Nanobody mutations against an SDR family oxidoreductase

The target is an SDR family oxidoreductase from the Terrabacteria group.

Target sequence: MHELNVADKSGVQALPATVARRWGAVDGLVHCAGIIQPFTRLKDLDFETIDRVFSVNWSGTLYLTKTFLPVLLDRPEGHIVNVSSMGGFLPVPGQTIYGASKAAVKLLTEGLHAECEGTTVRVTSVFPGGVATNIGANSGVAMPVDEAAAARQAGRITTPERAARDILDGMERDAYRVLIGSDARMMDRLYRLSPRRAAGLIATKMKDLLNR

Starting nanobody, numbered sequentially along the chain: QVQLQESGGGLVQAGGSLRLSCAASGNISDFSFVGWYRQAPGKERELVASIVIKGGINYADSVKGRFTISRDNAKNTVYLQMNSLKPEDTAVYYCAASRFFIIIGKKPIPLGPDYWGQGTQVTVSS

Modelled complex:
Amino acid sequence: MHELNVADKSGVQALPATVARRWGAVDGLVHCAGIIQPFTRLKDLDFETIDRVFSVNWSGTLYLTKTFLPVLLDRPEGHIVNVSSMGGFLPVPGQTIYGASKAAVKLLTEGLHAECEGTTVRVTSVFPGGVATNIGANSGVAMPVDEAAAARQAGRITTPERAARDILDGMERDAYRVLIGSDARMMDRLYRLSPRRAAGLIATKMKDLLNR
Amino acid sequence: QVQLQESGGGLVQAGGSLRLSCAASGNISDFSFVGWYRQAPGKERELVASIVIKGGINYADSVKGRFTISRDNAKNTVYLQMNSLKPEDTAVYYCAASRFFIIIGKKPIPLGPDYWGQGTQVTVSS
Repeated sequence: MHELNVADKSGVQALPATVARRWGAVDGLVHCAGIIQPFTRLKDLDFETIDRVFSVNWSGTLYLTKTFLPVLLDRPEGHIVNVSSMGGFLPVPGQTIYGASKAAVKLLTEGLHAECEGTTVRVTSVFPGGVATNIGANSGVAMPVDEAAAARQAGRITTPERAARDILDGMERDAYRVLIGSDARMMDRLYRLSPRRAAGLIATKMKDLLNR
Repeated sequence: QVQLQESGGGLVQAGGSLRLSCAASGNISDFSFVGWYRQAPGKERELVASIVIKGGINYADSVKGRFTISRDNAKNTVYLQMNSLKPEDTAVYYCAASRFFIIIGKKPIPLGPDYWGQGTQVTVSS
């Protein structure tokens, strides 16, 4: 395996030939990874970090998706799965640039789904929840054990096995979008009904972490 | 910049157990593929176990039922619990992570683990 920089357009453009030589025909592309920003307000976030988040999360997803799309269109059945985030539709203070990058992935993926209608390529957007847990781990502030246990019991933080099952199930049924975790499902519903109330709720939950 | 560091290797008698740890300097949950590879003397490096898409778990046939991969996001660590060890499991074990994978047939193929650990030796005596 050789190192791949997904922000390197030329390197990504060479991948289909390399993959065809080593493994044969590609039936799917799954892009689930990105980088998160430090948990801090935009005014305190440096430009280098902003640029890197977008080059990896946005440009990398765009380059891979665009490069493999014609390869997948030549297959009897193809799949594209791009992982956004609950933070891609729900504005989270302290994660504004991360959220913007994942919102771009969301809209790209949903728009591509519409373009692929009537073709053999299926396109799925995935929105994992667990925003509070991810922010705590990234900032070095752990979620209290009682709160983590309660969230897991309520289904807000999905086990690794369940998350994989949800994504695989979505691919098999050609789902338009997959929401992972009850928190993602609930906040998706609330945001669609009242964006201001949903944004206010998450801002209130994040207030203590931001004021530290 | 992500760095991976393995630990937990050592010498163990056949039938014994070891638990390998892979600590990451970056957020390991950002990777669509996290896995353990091994390389026995004179052999090519092979995938042993992986976590794909934040929880999809795959094992090589030679270790199914004996090895368990897991992840602790709070500790930013990936584990490989190795039970019922055999002399054939003797190898250097490497932790690796990648941001994406492709599907060929129904098999997930990571396109280059972006990051590798330095490896930890596991020796199983008969």

All structures and effects are computed rather than measured, with each effect inferred by comparing predicted interfaces.

Problem: Nanobody S32, in CDR1, packs against target C32, while in CDR3, P113 grazes target M1 and D114 grazes target E3 and L4. What do S32A, P113L and D114E do together?

Solution: The mutant is predicted to be advantageous and becomes the parent sequence. The new side chains make only light contacts, but the pose shifts and nanobody I103 reaches target M171. That repositioning may explain the gain, though no single mutation can be credited.

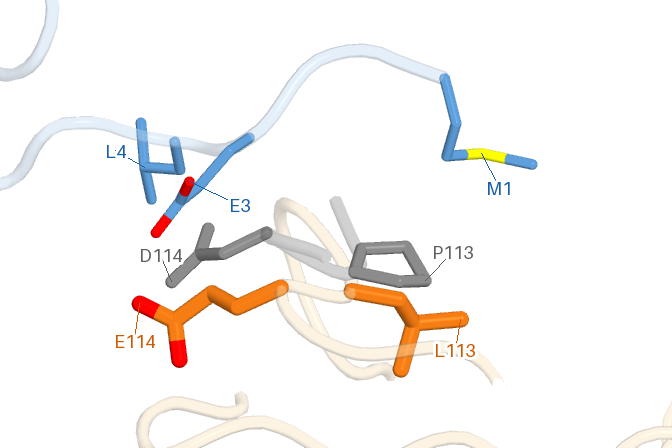
P113L and D114E near target M1, E3 and L4, with old side chains gray, new ones orange and target residues blue. Throughout, dashed lines are the polar contacts of just the one model drawn; the discussion ignores those that don't recur across predictions.

Problem: In CDR3, F100 packs against target L4, H31 and L64, and the backbone of G105 hydrogen-bonds to target D27. How does the F100Y, G105Y mutant fare?

Solution: It is predicted to be severely damaging, and the parent sequence stays. The model cannot place the nanobody reliably. A hydroxyl may suit the greasy site at 100 poorly, or the loop may need glycine's flexibility at 105.

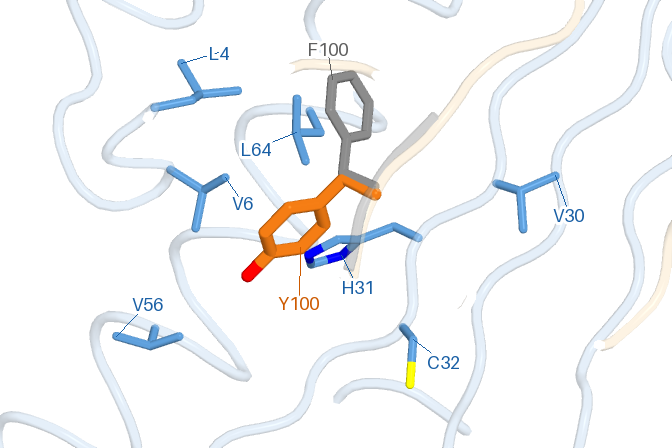
F100Y overlaid on the parent's pose, near target L4, H31 and L64.

Problem: Nanobody I103 forms backbone hydrogen bonds with target D27 and G28 and packs against target G28 and M171. What if I103M accompanies F100Y?

Solution: This pair is predicted to be damaging and is dropped. Y100 trades target L4 for V6, and M103 keeps its backbone bonds but loses target M171. The pose shifts, taking nanobody L111 off target V19 and W23, a plausible cost. Since Y100 allows a defined pose here, G105Y probably contributed to the previous loss.

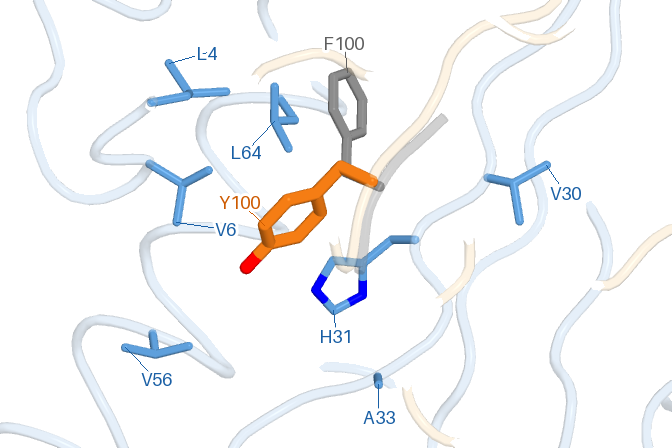
F100Y among target L4, V6, H31 and L64.

Problem: I57 in CDR2 brushes target A163, and I104 in CDR3 rests on target W23 and A25. What follows from I57F with I104E?

Solution: The predicted effect is highly damaging, so neither is kept. No dependable pose emerges. Placing a charge against a nonpolar patch, near the acidic target D27, is the likelier cause, although I57F is not tested separately.

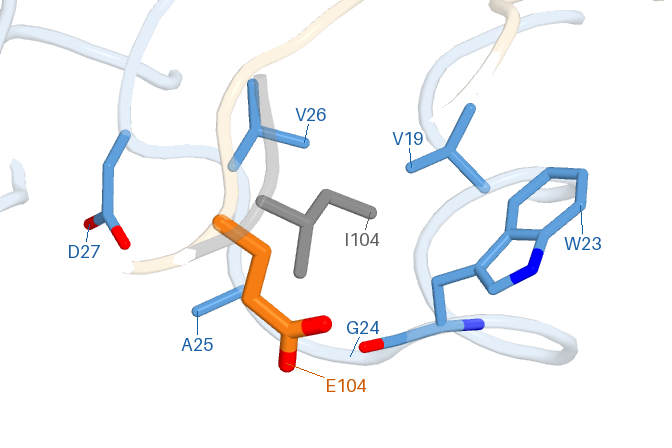
I104E near target W23, A25 and D27.

Problem: In CDR3, I102 packs against target V19, V26 and F68, while K106 lightly touches target I167 and L168. What is the effect of I102S with K106H?

Solution: The mutant is predicted to be very damaging and is discarded. Its placement on the target is uncertain. A small, polar serine probably cannot fill the hydrophobic pocket, though K106H may contribute.

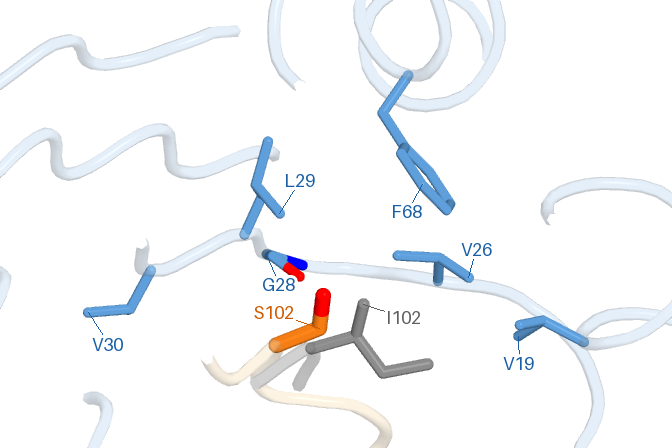
I102S overlaid on the parent's pose, near target V19, V26 and F68.

Problem: R99 in CDR3 makes a backbone hydrogen bond with target C32 and packs against target G34. What does R99F do?

Solution: This lone mutation is predicted to be advantageous and enters the parent sequence. F99 keeps both contacts and adds target I35 and V56, nonpolar partners that likely suit a ring better than a charge. The pose also shifts, letting the CDR1 residues N27 and I28 hydrogen-bond to target I36 and N138, respectively.

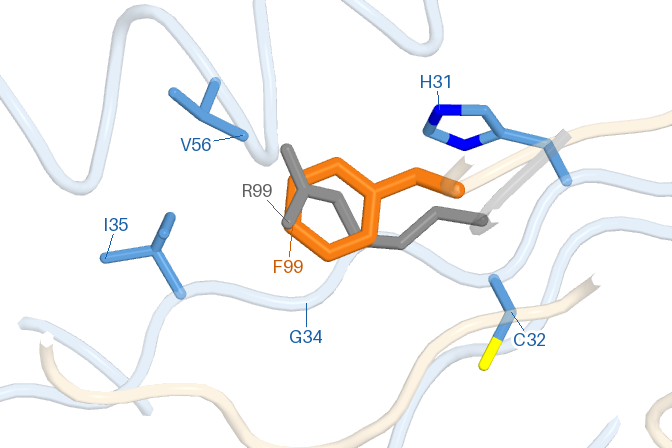
R99F near target C32, G34, I35 and V56.

Problem: Nanobody I102 and L111 both touch target V19 and F68, with I102 also on target V26 and L111 on target W23. What happens with I102L and L111I?

Solution: The swap is predicted to be advantageous, and both mutations carry forward. L102 adds target L29, while I111 exchanges target F68 for L15. CDR2 gains packing on target V83 and I167, though nanobody G105 loses its hydrogen bond. Different branching may fit the same hydrophobic surface more closely.

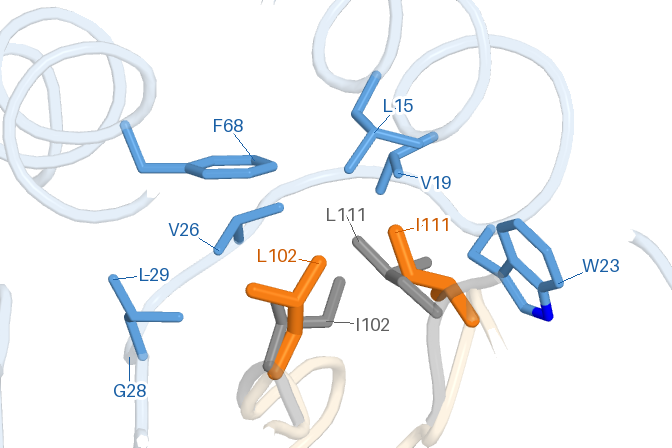
I102L and L111I beside target L15, V19, W23, L29 and F68.

Problem: S29 in CDR1 hydrogen-bonds to the backbone of target A33 and G34 and touches target Y98. G55 in CDR2 grazes target P160, A163 and A164. How do S29P and G55I fare?

Solution: Together they are predicted to be damaging, leaving the parent sequence unchanged. P29 packs against target C32 and I55 against target I167, but the pose shifts and the hydrogen bonds at nanobody positions 27 and 29 disappear. Proline has neither a hydroxyl nor a backbone NH, so it probably disrupts this network.

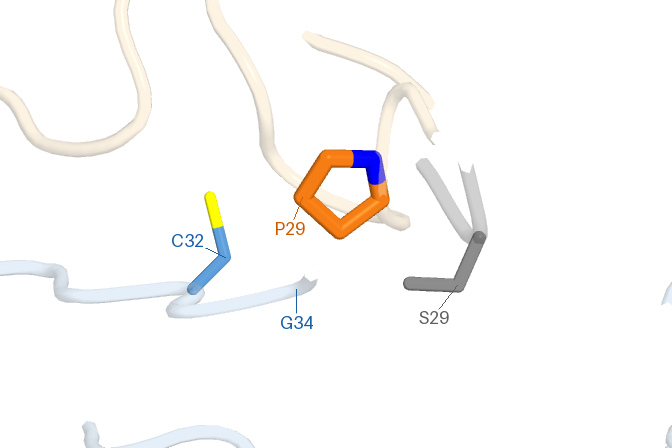
S29P near target C32 and G34, with the parent overlaid on the mutant's pose.

Problem: Nanobody L102 sits among target V19, V26, L29 and F68. What is the effect of L102F?

Solution: The prediction is that it is damaging, so leucine stays. F102 loses target V19, and nanobody I111 loses target L15. Although phenylalanine is hydrophobic, its rigid ring seems to fit this pocket less well than a branched aliphatic chain.

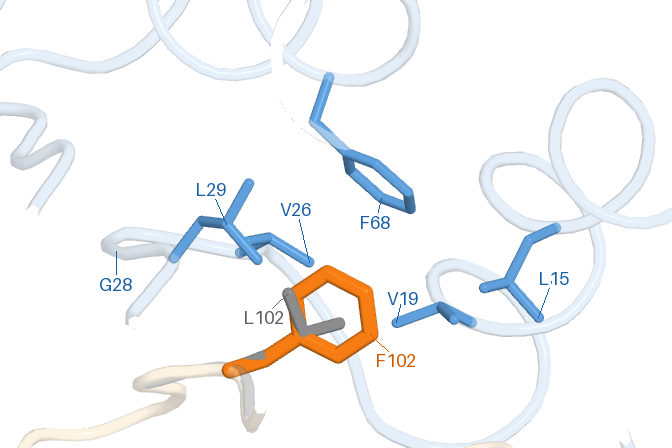
L102F among target V19, V26, L29 and F68.

Problem: Nanobody F99 packs against target G34, I35 and V56, and L102 occupies the pocket beside target F68. What do F99N and L102D do?

Solution: They are predicted to be severely damaging and are not kept. The model finds no convincing arrangement of the complex. Both replace hydrophobic anchors with polar groups, and burying an aspartate is likely to be especially costly.

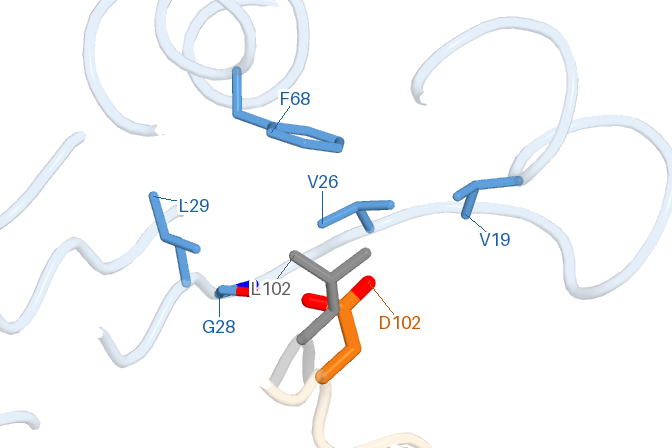
L102D overlaid on the parent's pose, near target V19, V26, L29 and F68.

Problem: K54 in CDR2 packs against target P128, A163 and I167 and has a backbone bond with target A164. I111 in CDR3 touches target L15, V19 and W23. What results from K54S with I111E?

Solution: The combination is predicted to be advantageous and becomes the parent sequence. S54 makes only glancing contacts. E111 loses target L15 but still packs against target V19 and W23, hydrogen-bonds to that tryptophan and forms a salt bridge with target R22. A charge probably works here because it has polar partners, though K54S may share the credit.

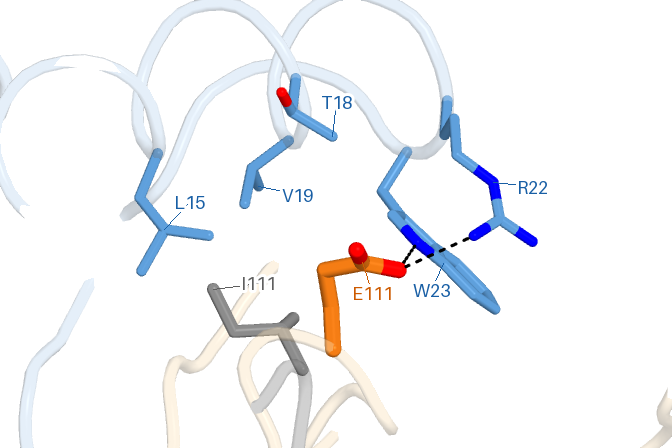
I111E near target V19, R22 and W23.

Problem: In CDR3, F101 packs against target V30 and bonds to its backbone, and L113 bonds to the backbone of target L4. How does the F101M, L113S mutant compare?

Solution: It is predicted to be damaging and is set aside. Both positions keep their contacts, so these do not explain the result. The bulkier original side chains may help hold the loop in shape.

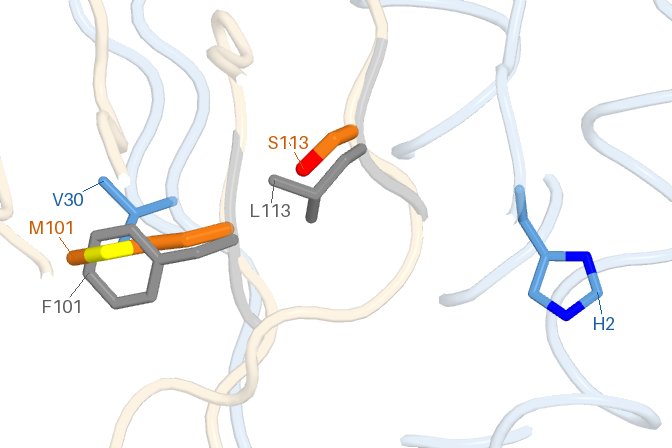
F101M and L113S with target H2 and V30.

Problem: Nanobody D30 grazes target C32 and G34, A32 grazes target V30 and C32, and S54 grazes target A164, I167 and L168. What do D30L, A32L and S54W do?

Solution: They are predicted to be tolerated, with no clear gain, so the parent sequence stands. L30 remains peripheral, L32 packs against target V30, H31 and C32, and W54 against target V30, V83, A164 and I167. However, nanobody I53 and F99 lose packing, so the added bulk may simply displace existing contacts.

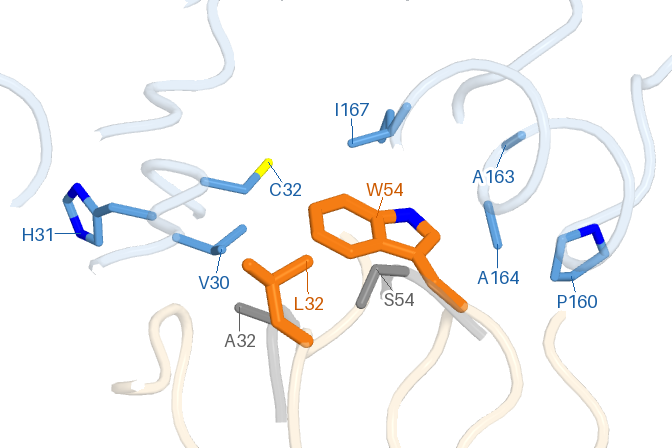
S54W and A32L near target V30, H31, C32, A164 and I167.

Problem: Nanobody I103 bonds to the backbone of target D27 and G28 and packs against the latter, while I109 rests on target W23. What is the effect of I103A with I109V?

Solution: This mutant is predicted to be advantageous and takes over as the parent sequence. A103 keeps the same contacts, V109 adds target V19, and framework residue E44 of the nanobody gains a salt bridge with target R22. Position 103 appears to work mainly through its backbone, and smaller side chains may let the loop settle closer.

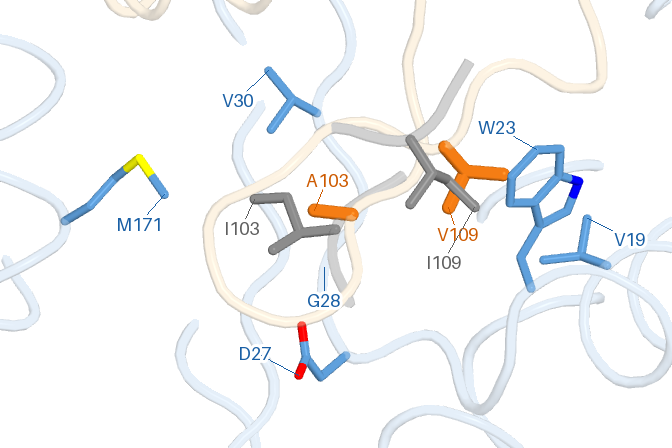
I103A and I109V near target V19, W23, D27 and G28.

Problem: I28 in CDR1 brushes target G34, I35, I36 and N138. What does I28Y do?

Solution: It is predicted to be tolerated, ranking about level, and is not adopted. Y28 merely skims target G34, I35 and I36, suggesting that this side chain contributes little.

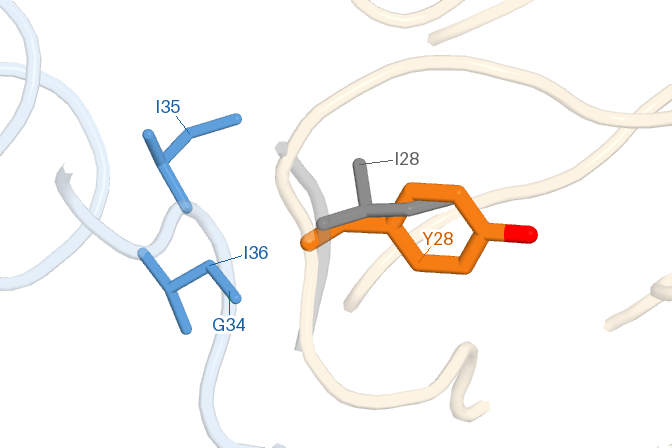
I28Y beside target G34, I35 and I36.

Problem: In CDR2, I53 packs against target C32, V83 and I135, and S54 lightly touches target A164, I167 and L168. What happens with I53L and S54D?

Solution: A damaging effect is predicted, and the parent sequence is retained. L53 moves to target A164 and L168, D54 lies near the acidic target E161, and nanobody E44 loses its salt bridge. Lost packing at 53 or charge repulsion at 54 could be responsible.

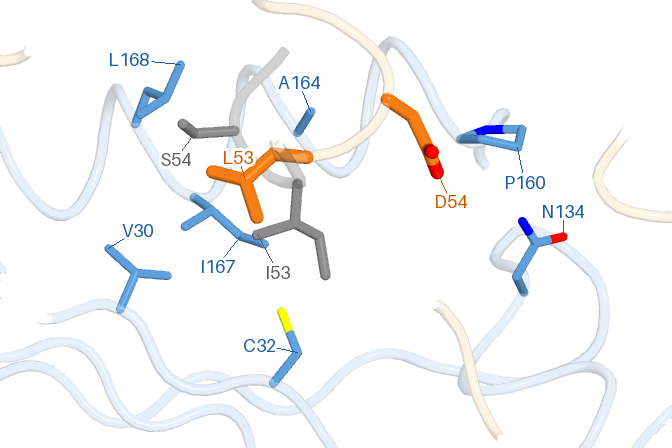
I53L and S54D near target C32, P160, A164 and L168.

Problem: Nanobody L113 makes a backbone hydrogen bond with target L4. What is the effect of L113M?

Solution: Methionine is predicted to be tolerated but brings no benefit, so leucine remains. The backbone bond persists, and a similarly sized nonpolar side chain probably serves equally well.

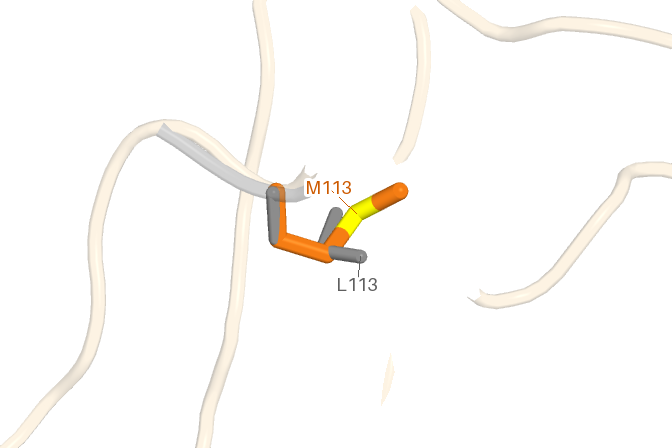
L113M, with no target residue close enough to be drawn.

The best design is therefore the parent sequence produced by I103A and I109V. Relative to the start, it carries S32A, K54S, R99F, I102L, I103A, I109V, L111E, P113L and D114E. It is predicted to be far better, with a confidently modelled interface.

Final nanobody: QVQLQESGGGLVQAGGSLRLSCAASGNISDFAFVGWYRQAPGKERELVASIVISGGINYADSVKGRFTISRDNAKNTVYLQMNSLKPEDTAVYYCAASFFFLAIGKKPVPEGLEYWGQGTQVTVSS

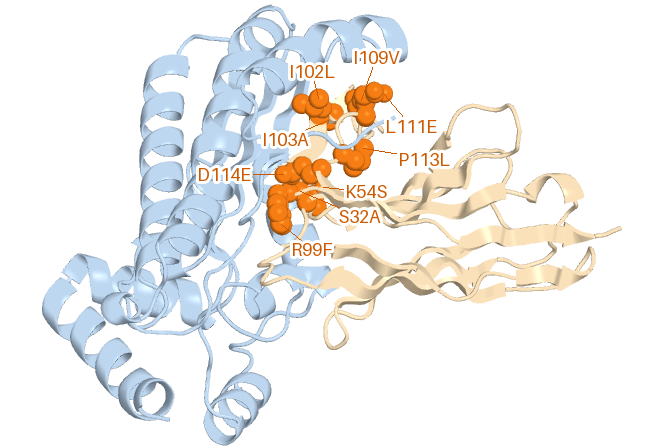
The final complex, with the target pale blue, the nanobody pale orange and the mutated side chains as orange spheres.

The predictions favor a CDR3 whose residues 99, 101 and 103 pair through their backbones with the target stretch from D27 to C32, anchored by hydrophobic side chains. They favor phenylalanine at nanobody 99 against target I35 and V56, phenylalanine at 100 against target L4, V6, H31 and L64, leucine at 102 against target V26 and F68, and isoleucine at 104 against target W23. Alanine suffices at 103 and valine at 109, while glutamate at 111 suits target R22 and W23. The best design also keeps nanobody F101, G105, the hydrogen-bonding N27 and S29, and I53 against target V83.

The predictions disfavor phenylalanine at nanobody 102. They also argue against polar or charged residues at 99, 102 and 104, tyrosine at 100 or 105, proline at 29 and aspartate at 54, although that evidence comes mostly from combined mutations. Extra bulk at nanobody 28, 32 or 54 offers no predicted gain.